# Side-chain replacements in an antibody Fv directed at a DUF469 protein

The target was a DUF469 domain-containing protein from Betaproteobacteria.

Target sequence: MSLRNPNSPHRLSRLKSRQRKKMRVGEFRELGFHLIALLHDGVDSEALLDAWLIQVDEAGISFGGHFDGAGKLEGVAFPVGEVKISDELRLQLLAWLQARAEVKSVEGGELIDLWHSR

Starting Fv, numbered sequentially along each chain: VH: QVQLVQSGAEVKKPGASVKVSCKAFGYTFTSYVIHWVRQAPGQGLEWVGWIEPSSGVTKYAQKFQGRVTMTRDTSISTAYMELSRLRSDDTAVYYCARVDYTPLTLTFAVWGQGTMVTVSS VL: DIQMTQSPSSVSASVGDRVTIACRASQDILTLLNWYQQRPGKAPQLLIYAASKLQSGVPSRFSGSGSGTDFTLTINSLQPEDFATYYCQQIFNKPFTFGGGTKLEIK

Here is the predicted structure of the unmutated complex.
Amino acid sequence: MSLRNPNSPHRLSRLKSRQRKKMRVGEFRELGFHLIALLHDGVDSEALLDAWLIQVDEAGISFGGHFDGAGKLEGVAFPVGEVKISDELRLQLLAWLQARAEVKSVEGGELIDLWHSR
Amino acid sequence: QVQLVQSGAEVKKPGASVKVSCKAFGYTFTSYVIHWVRQAPGQGLEWVGWIEPSSGVTKYAQKFQGRVTMTRDTSISTAYMELSRLRSDDTAVYYCARVDYTPLTLTFAVWGQGTMVTVSS
Amino acid sequence: DIQMTQSPSSVSASVGDRVTIACRASQDILTLLNWYQQRPGKAPQLLIYAASKLQSGVPSRFSGSGSGTDFTLTINSLQPEDFATYYCQQIFNKPFTFGGGTKLEIK
């Protein structure tokens, strides 16, 4: 029976940095967040998506998502390379998206461990 | 050069309507949202609403719901704000402003010169 | 709606003085705050964006600071053209509300 927390302080203290990086635990946890954006009918959704992807790229992260053609953008922001997604960055990106005139509403999820949580 | 040019001053009686125009120059009109902001004499800035020119989608401050209509004519790159059932406390300078999106923020960097609307009996 | 409170409502100062103007948000707005200058009879002009970044063409005697709920605009070594009214604006969430303004007058 080994239902251990891979990020427990005791377990992390026994790993070397290289091992923590491979396992994506401790300081190498990859946190991301889910979002749903609803758009107003008739807006230029392609221009919005292009602008959003520029913001994501400027932040040094990535976004994988789906636009359902009915004005719903849904996806996950996730780190690329060495950039970490902080709660401040998450809130800033969500606020930027909410500020767009094309956007009716945004729901953003809390930060989750992309490798070790559900 | 990027510029917003508004229609001239108006004098109206209570109960009338006013329609202010805002003509865009030097950029693609349909690519930027236009906000309307007013300022009563000696007072601060008050947001009225915005229009997205490509779609015509609008949003109004709750205070103005039912009295304000924002429209545009994309063929002449012009936005309009119409305020009905005017009262004396609608006396103000009305500005249009373009929203510019920048990395991780936005600004109102381009403003029209303002249109004075005076409501008096 | 997010309420923006400026203080003081007016300030008298002399050319060469240092002036600080405060702006407080009713909730955390991160650094999503702009500052505008409005001279009498003119439209507002952008001075500072993202709480602390100077708009192109704005003199370095202007600076902004703060995050969260408390923000300041500082003008070092006032010049005659700086006597105007200053407004903060939050752009965290729609509607993008303004502070009540701070009138800077010559002493």
């Amino acid at each position: 029976m080994s239902l251990r927390n891979p990020n427990s302080p005791h377990r992390l203290s026994r790993l070397k940095s290289r091992q923590r990086k491979k396992m994506r635990v401790g300081e190498f946890r990859e946190l991301g967040f889910h979002l749903i954006a609803l758009l107003h009918d008739g807006v230029d959704s392609e221009a919005l998506l292009d602008a959003w992807l520029i913001q994501v790229d400027e932040a040094g992260i990535s976004f994988g998502g789906h636009f359902d053609g009915a004005g719903k953008l849904e996806g996950v922001a996730f780190p690329v390379g060495e950039v970490k997604i902080s709660d401040e960055l998450r809130l800033q990106l969500l606020a930027w998206l909410q500020a767009r005139a094309e956007v009716k509403s945004v729901e953003g999820g809390e930060l989750i461990d992309l490798w070790h949580s559900r | 050069q990027v510029q917003l040019v508004q229609s001239g001053a108006e004098v109206k009686k209570p109960g009338a309507s006013v329609k202010v125009s805002c003509k865009a120059f030097g950029y693609t009109f349909t690519s930027y949202v236009i906000h309307w902001v007013r300022q009563a004499p000696g007072q601060g800035l008050e947001w009225v609403g915005w229009i997205e020119p490509s779609s015509g989608v609008t949003k109004y401050a709750q205070k103005f719901q039912g009295r304000v209509t924002m429209t545009r004519d994309t063929s002449i790159s012009t936005a309009y704000m119409e305020l009905s059932r005017l009262r004396s406390d609608d006396t103000a300078v009305y500005y249009c402003a373009r929203v510019d999106y920048t990395p991780l923020t936005l600004t109102f960097a381009v403003w029209g010169q303002g249109t004075m609307v005076t409501v008096s009996s | 709606d997010i309420q923006m409170t400026q203080s003081p409502s007016s300030v008298s100062a002399s050319v060469g003085d240092r002036v600080t103007i405060a702006c407080r948000a009713s909730q955390d707005i991160l650094t999503l705050l702009n500052w505008y200058q409005q001279r009498p009879g003119k439209a507002p002009q952008l001075l500072i964006y993202a709480a602390s970044k100077l708009q192109s063409g704005v003199p370095s005697r202007f600076s902004g600071s703060g995050s969260g709920t408390d923000f300041t605009l500082t003008i070092n070594s006032l010049q005659p053209e700086d006597f105007a009214t200053y407004y903060c604006q939050q752009i965290f969430n729609k509607p993008f509300t303004f502070g009540g303004g701070t009138k800077l007058e010559i002493k």

All structures and binding outcomes described here were predicted in silico, and none was measured.

## CDR-H3 and the light-chain loops

Owing to heavy Tyr101Arg + light Phe96Gln, the modelled complex weakened relative to the starting design, which served as the first template. The mutant exchanged two aromatic rings, one in CDR-H3 and one in CDR-L3, for a cation and an amide. Neither design could be placed on the target with confidence, so no contact accounted for the decline, and neither replacement was kept.

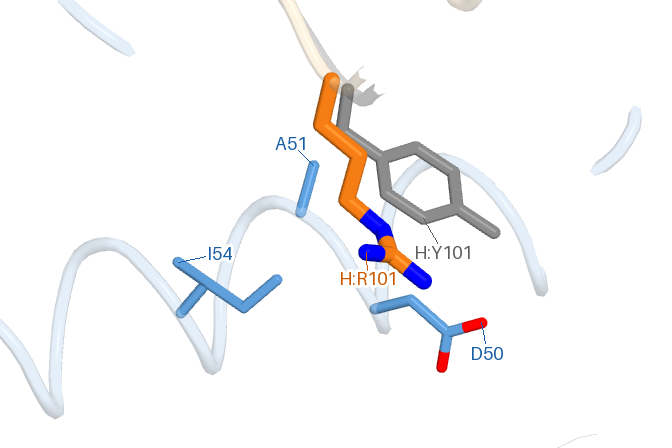
Heavy Tyr101Arg near target Asp50, Ala51 and Ile54, with the old binder laid onto the new pose, the old side chain in gray, the new one in orange and target residues in blue. Throughout, dashed lines are the polar contacts of just the one model drawn; some don't hold up in repeat predictions, and the text doesn't count them.

According to the prediction, heavy Tyr101Trp made the binder worse at holding the target. The position remained aromatic, but the phenol became a bulkier indole. Again there was no reliable pose before or after the replacement, and the result suggested only that a larger ring was not in itself an advantage here.

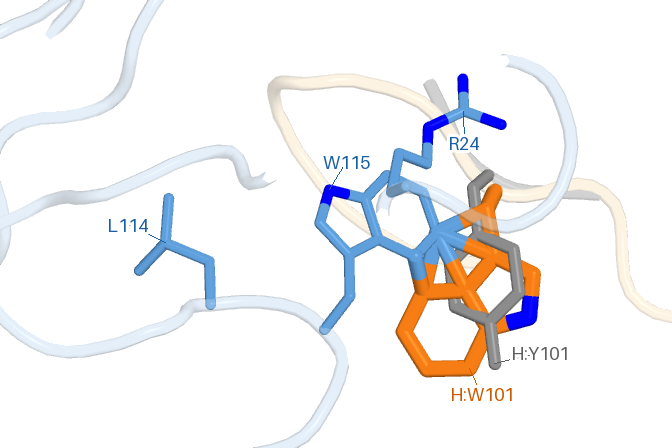
Heavy Tyr101Trp near target Arg24, Leu114 and Trp115, with the old binder laid onto the new pose.

Once light Leu32Tyr was introduced, binding was expected to decrease relative to the template. This replacement put a larger, partly polar ring in place of a branched aliphatic side chain in CDR-L1. The position of the Fv remained uncertain, leaving the loss without a structural explanation, and the starting sequence stayed as the template.

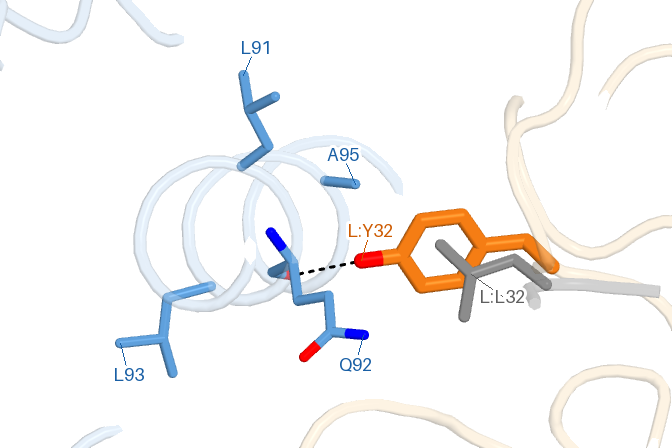
Light Leu32Tyr shown with target Leu91, Gln92, Leu93 and Ala95.

## CDR-H2 and CDR-H3

With heavy Val57Ile + heavy Pro103Gly, the predicted complex strengthened, and this mutant became the template. The Fv now adopted a well-defined pose. In CDR-H2, heavy Ile57 rested against His40 in a target loop, while in CDR-H3, heavy Gly103 grazed the helical target residues Gln55 and Trp96. Isoleucine offered slightly more nonpolar surface than valine, and removing the proline ring may have freed CDR-H3 to settle against the helices. Because the replacements were made together, their contributions could not be separated.

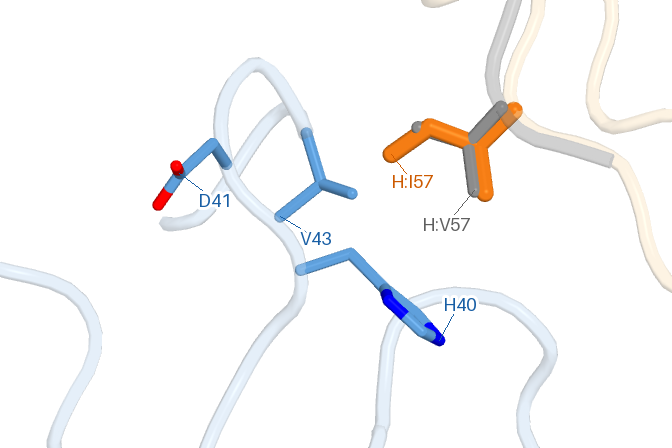
Heavy Val57Ile shown with target His40, Asp41 and Val43.

The prediction indicated that heavy Tyr101Gly + heavy Leu106Asp left the binder far worse at holding the target. In the template, heavy Tyr101 lay against target Trp96 and Arg100, and heavy Leu106 made marginal contact with target Ala99. The mutant had no dependable pose and was discarded. Deleting the ring probably removed useful packing, and a carboxylate would have been a poor neighbour for the alanine methyl group, although either change might have dominated.

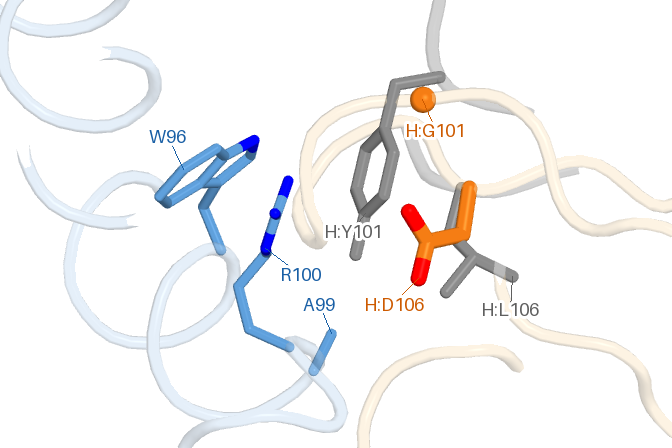
Heavy Tyr101Gly + heavy Leu106Asp laid onto the template's pose, with target Trp96, Ala99 and Arg100.

For the mutant heavy Glu52Tyr + heavy Ser55Ala + heavy Tyr101Phe, binding was expected to increase over the template, and all three replacements were carried forward. Heavy Glu52 had contacted target Ala101, whereas the tyrosine covered both Ala101 and Glu102 of the target and formed a hydrogen bond to the latter. A hydrogen-bond donor plausibly suited this acidic neighbour better than a second carboxylate had. Heavy Ala55 remained peripheral, brushing target Asp41 as well as the target Gly42 that the serine had reached.

Heavy Phe101 preserved the packing against target Trp96 and Arg100 and extended it to target Ala99, perhaps because a ring without a hydroxyl could sit more closely on this surface. Elsewhere, light Lys94 lost a hydrogen bond to the backbone of target Val103. The net gain could be assigned only to the three replacements as a group.

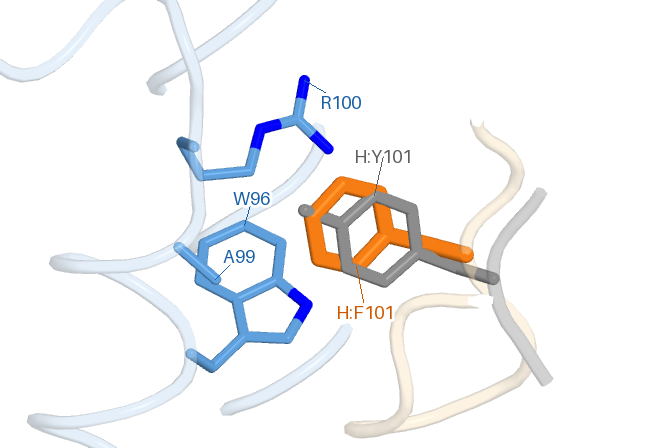
Heavy Tyr101Phe shown with target Trp96, Ala99 and Arg100.

As a result of heavy Gly103Asp, the computed complex weakened greatly. The glycine had only just reached target Gln55 and Trp96, yet with aspartate the Fv could no longer be placed reliably. The loop may have passed too close to the target to admit a charged side chain, or it may have needed a backbone conformation that glycine adopts most easily. Both readings were compatible with the uncertain poses of the earlier proline-containing designs. Glycine was retained.

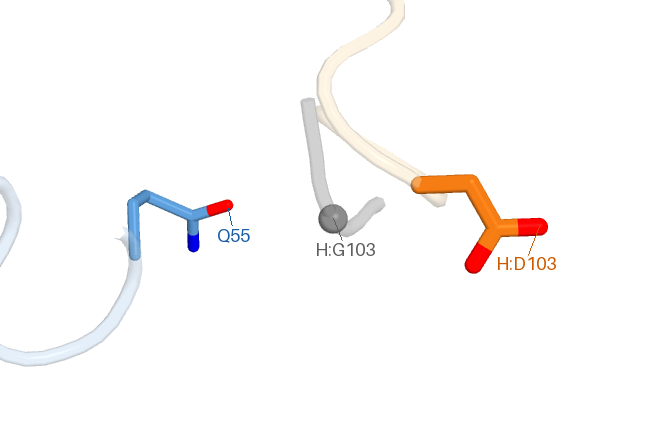
Heavy Gly103Asp shown with target Gln55.

## The helical surface around target Gln92

Light Leu30Met was predicted to make the binder worse at holding the target. Both side chains lay against target Leu91 and Gln92, so the identity of the contacts did not explain the difference. One possibility was that branched leucine presented a more compact surface from CDR-L1 and cost less to immobilise than flexible methionine. The template was unchanged.

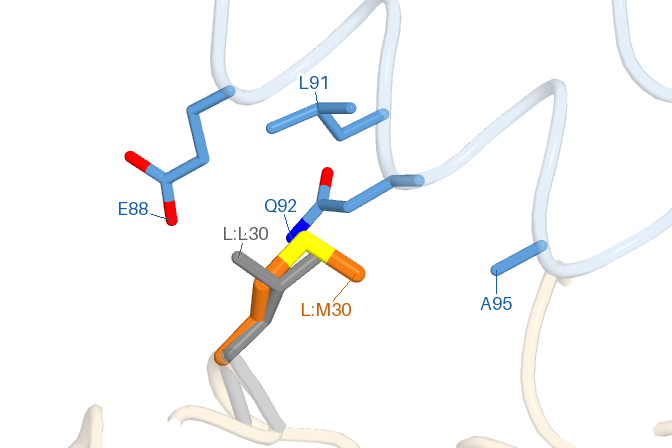
Light Leu30Met shown with target Glu88, Leu91, Gln92 and Ala95.

When heavy Leu104Tyr was considered, expected binding fell far below that of the template. The leucine, in CDR-H3, had nestled among target Gln55, Gln92 and Trp96, bridging helical residues distant in sequence. No credible pose remained with tyrosine, which suggested that its long, rigid ring and hydroxyl could not be accommodated in the same space.

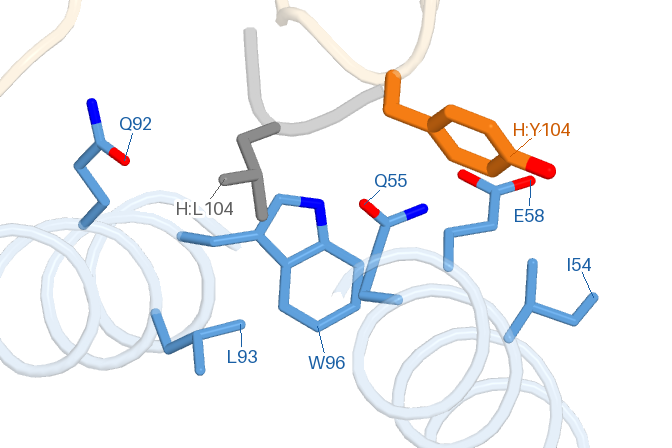
Heavy Leu104Tyr laid onto the template's pose, with target residues including Gln55, Gln92, Leu93 and Trp96.

Owing to heavy Leu104Ser, the modelled complex also weakened sharply, and its pose again became uncertain. Serine was unlikely to clash, but was probably too short and polar to reproduce the packing against target Gln55, Gln92 and Trp96. Together, the two mutants implied a site suited to a nonpolar side chain of intermediate size, and leucine stayed in the template.

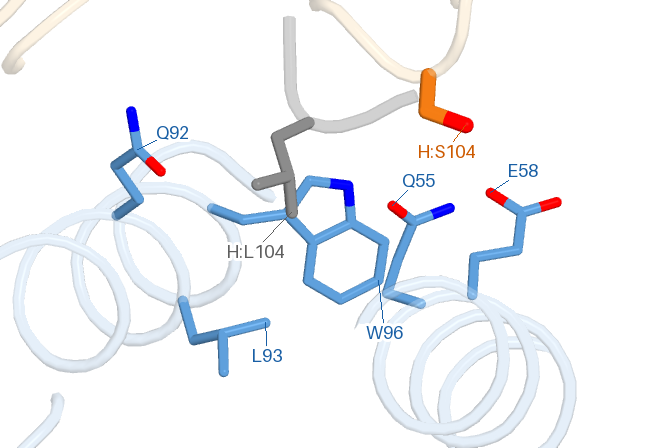
Heavy Leu104Ser laid onto the template's pose, with target Gln55, Glu58, Gln92, Leu93 and Trp96.

## The helix end and loop around target Ala99

According to the prediction, heavy Trp50Ile made the binder much worse at holding the target. The tryptophan of CDR-H2 had lain against target Ala101, and the mutant lacked a well-defined pose. Since isoleucine is also hydrophobic, the broad, flat shape of the indole appeared to matter, either as a platform for the small alanine or as support for the neighbouring binder loops. Tryptophan was kept.

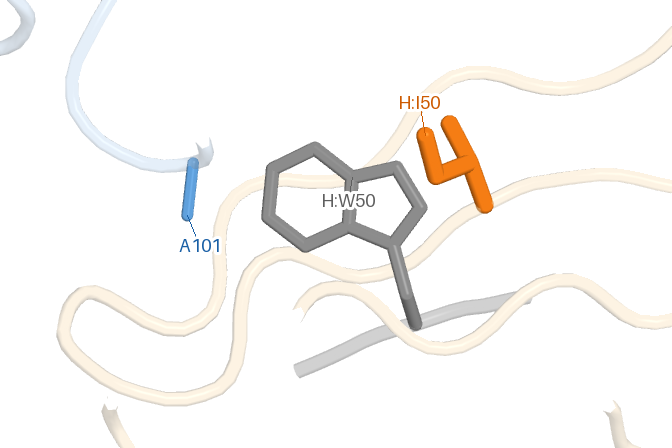
Heavy Trp50Ile shown with target Ala101.

Once heavy Asp100Glu was introduced, binding was expected to increase, and the mutant became the template. Neither acid maintained contact with the target, so the interface offered no direct explanation. The extra methylene group preserved the charge while extending its reach, and might have altered how CDR-H3 was held.

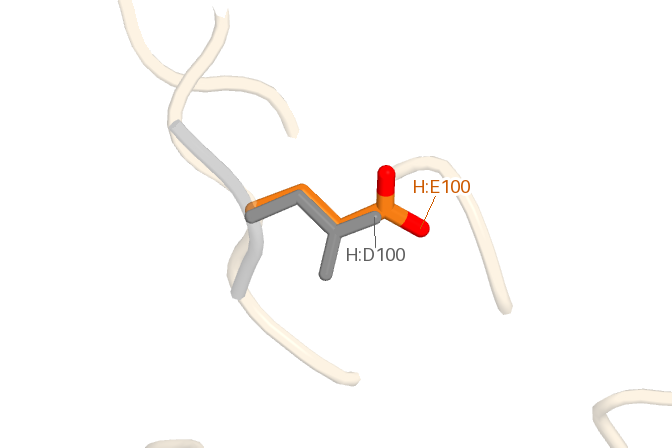
Heavy Asp100Glu, with no target residue near enough to be drawn.

With heavy Val99Phe + light Asn93Gln + light Phe96Tyr, the predicted complex weakened severely. In the template, heavy Val99 had no persistent target contact, light Asn93 skimmed target Gln98, and light Phe96 rested on target Ala99. All three replacements added bulk, and the mutant could not be positioned with confidence. Crowding at the base of CDR-H3 or a hydroxyl forced against the target alanine could have been responsible, but no replacement was tested alone, and none was kept.

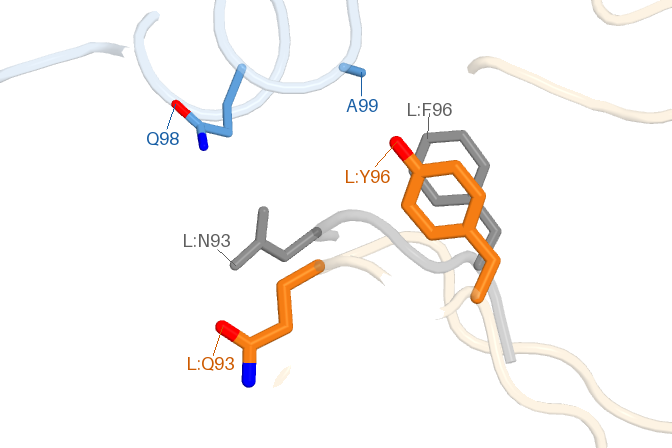
Light Phe96Tyr + light Asn93Gln laid onto the template's pose, with target Gln98 and Ala99.

Heavy Tyr52Glu + heavy Ile57Val + heavy Phe101Tyr, which restored three starting residues, was predicted to make the binder worse at holding the target. In this template, heavy Tyr52 lay against target Val43, Ala101 and Glu102, whereas the glutamate made no lasting contact. Heavy Tyr101 kept target Arg100 but lost the phenylalanine's packing against target Trp96 and Ala99. Heavy Val57 still reached target His40, making the other two positions the likelier sources of the decline. Light Lys94 regained its hydrogen bond to the backbone of target Val103, but this evidently did not compensate, and the template stood.

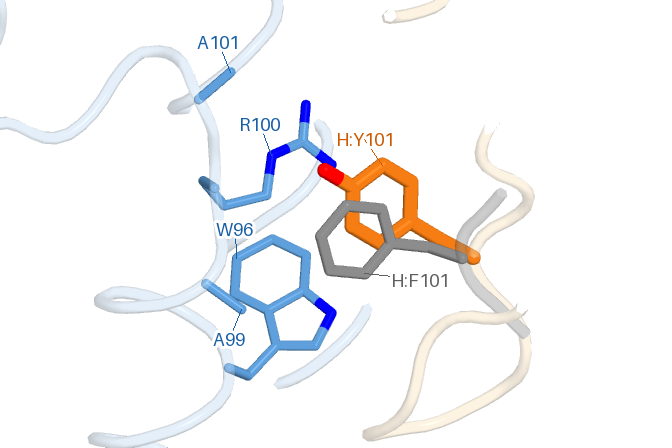
Heavy Phe101Tyr shown with target Trp96, Ala99, Arg100 and Ala101.

For light Lys94Gln, binding was expected to rise far above that of the template, and the replacement was adopted. The lysine, in CDR-L3, had formed hydrogen bonds to the backbone of target Gln98 and Arg100 and had leaned on target Ala99. Glutamine retained only the bond to the target Gln98 backbone, so added contacts at this position could not explain the gain. A neutral amide may have been less costly to withdraw from water than a charged amine, particularly near the positive target Arg100.

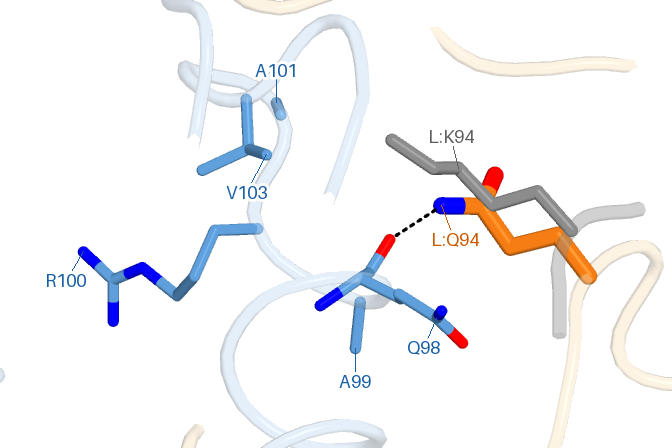
Light Lys94Gln shown with target Gln98, Ala99, Arg100, Ala101 and Val103.

## The interface as a whole

The best design combined heavy Glu52Tyr + heavy Ser55Ala + heavy Val57Ile + heavy Asp100Glu + heavy Tyr101Phe + heavy Pro103Gly + light Lys94Gln. Its interface was modelled with confidence, and its predicted binding was far better than that of the starting Fv.

Final sequence: VH: QVQLVQSGAEVKKPGASVKVSCKAFGYTFTSYVIHWVRQAPGQGLEWVGWIYPSAGITKYAQKFQGRVTMTRDTSISTAYMELSRLRSDDTAVYYCARVEFTGLTLTFAVWGQGTMVTVSS VL: DIQMTQSPSSVSASVGDRVTIACRASQDILTLLNWYQQRPGKAPQLLIYAASKLQSGVPSRFSGSGSGTDFTLTINSLQPEDFATYYCQQIFNQPFTFGGGTKLEIK

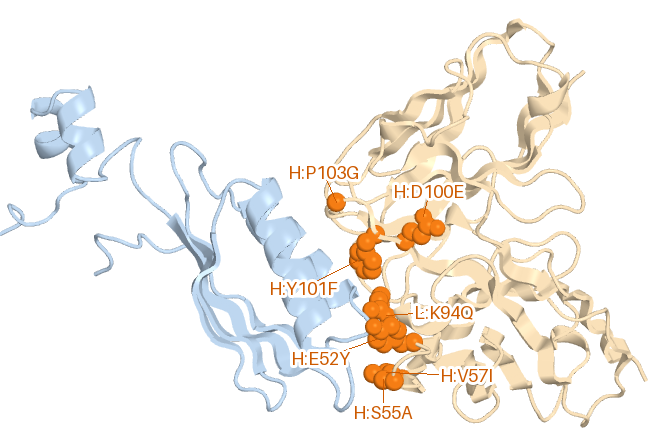
The whole final complex, with the target in pale blue, the binder in pale orange and the side chains that differ from the start as orange spheres.

The predictions favored a largely nonpolar cover for the target helix running through Trp96. At its centre, heavy Phe101 lay across target Trp96, Ala99 and Arg100, and heavy Leu104 fitted among target Gln55, Gln92, Leu93 and Trp96. Between them, heavy Gly103 formed a hydrogen bond to target Trp96 through its own backbone. The preferred CDR-H3 thus offered a plain aromatic ring, a glycine and a medium aliphatic side chain, with glutamate favored at heavy position 100 for reasons that remained unclear. Light Leu30 continued the cover over target Leu91 and Gln92, as did light Phe96 over target Ala99 and light Phe92, which was never varied, over target Ala95.

At the adjoining target loops, the predictions favored broad aromatic side chains, with heavy Trp50 and Tyr52 against target Ala101 and the tyrosine hydrogen-bonded to target Glu102. The aliphatic heavy Ile57 met target His40, and a neutral donor at light position 94 was strongly preferred to lysine beside the backbone of target Gln98. The changes to avoid, on this computed evidence, were an acid at heavy position 103, a bulky ring or small polar group at heavy position 104, isoleucine for the indole at heavy position 50, and methionine at light position 30. Less certainly, since they were tested only in combination, the predictions also disfavored acids at heavy positions 52 and 106 and loss of the ring at heavy position 101.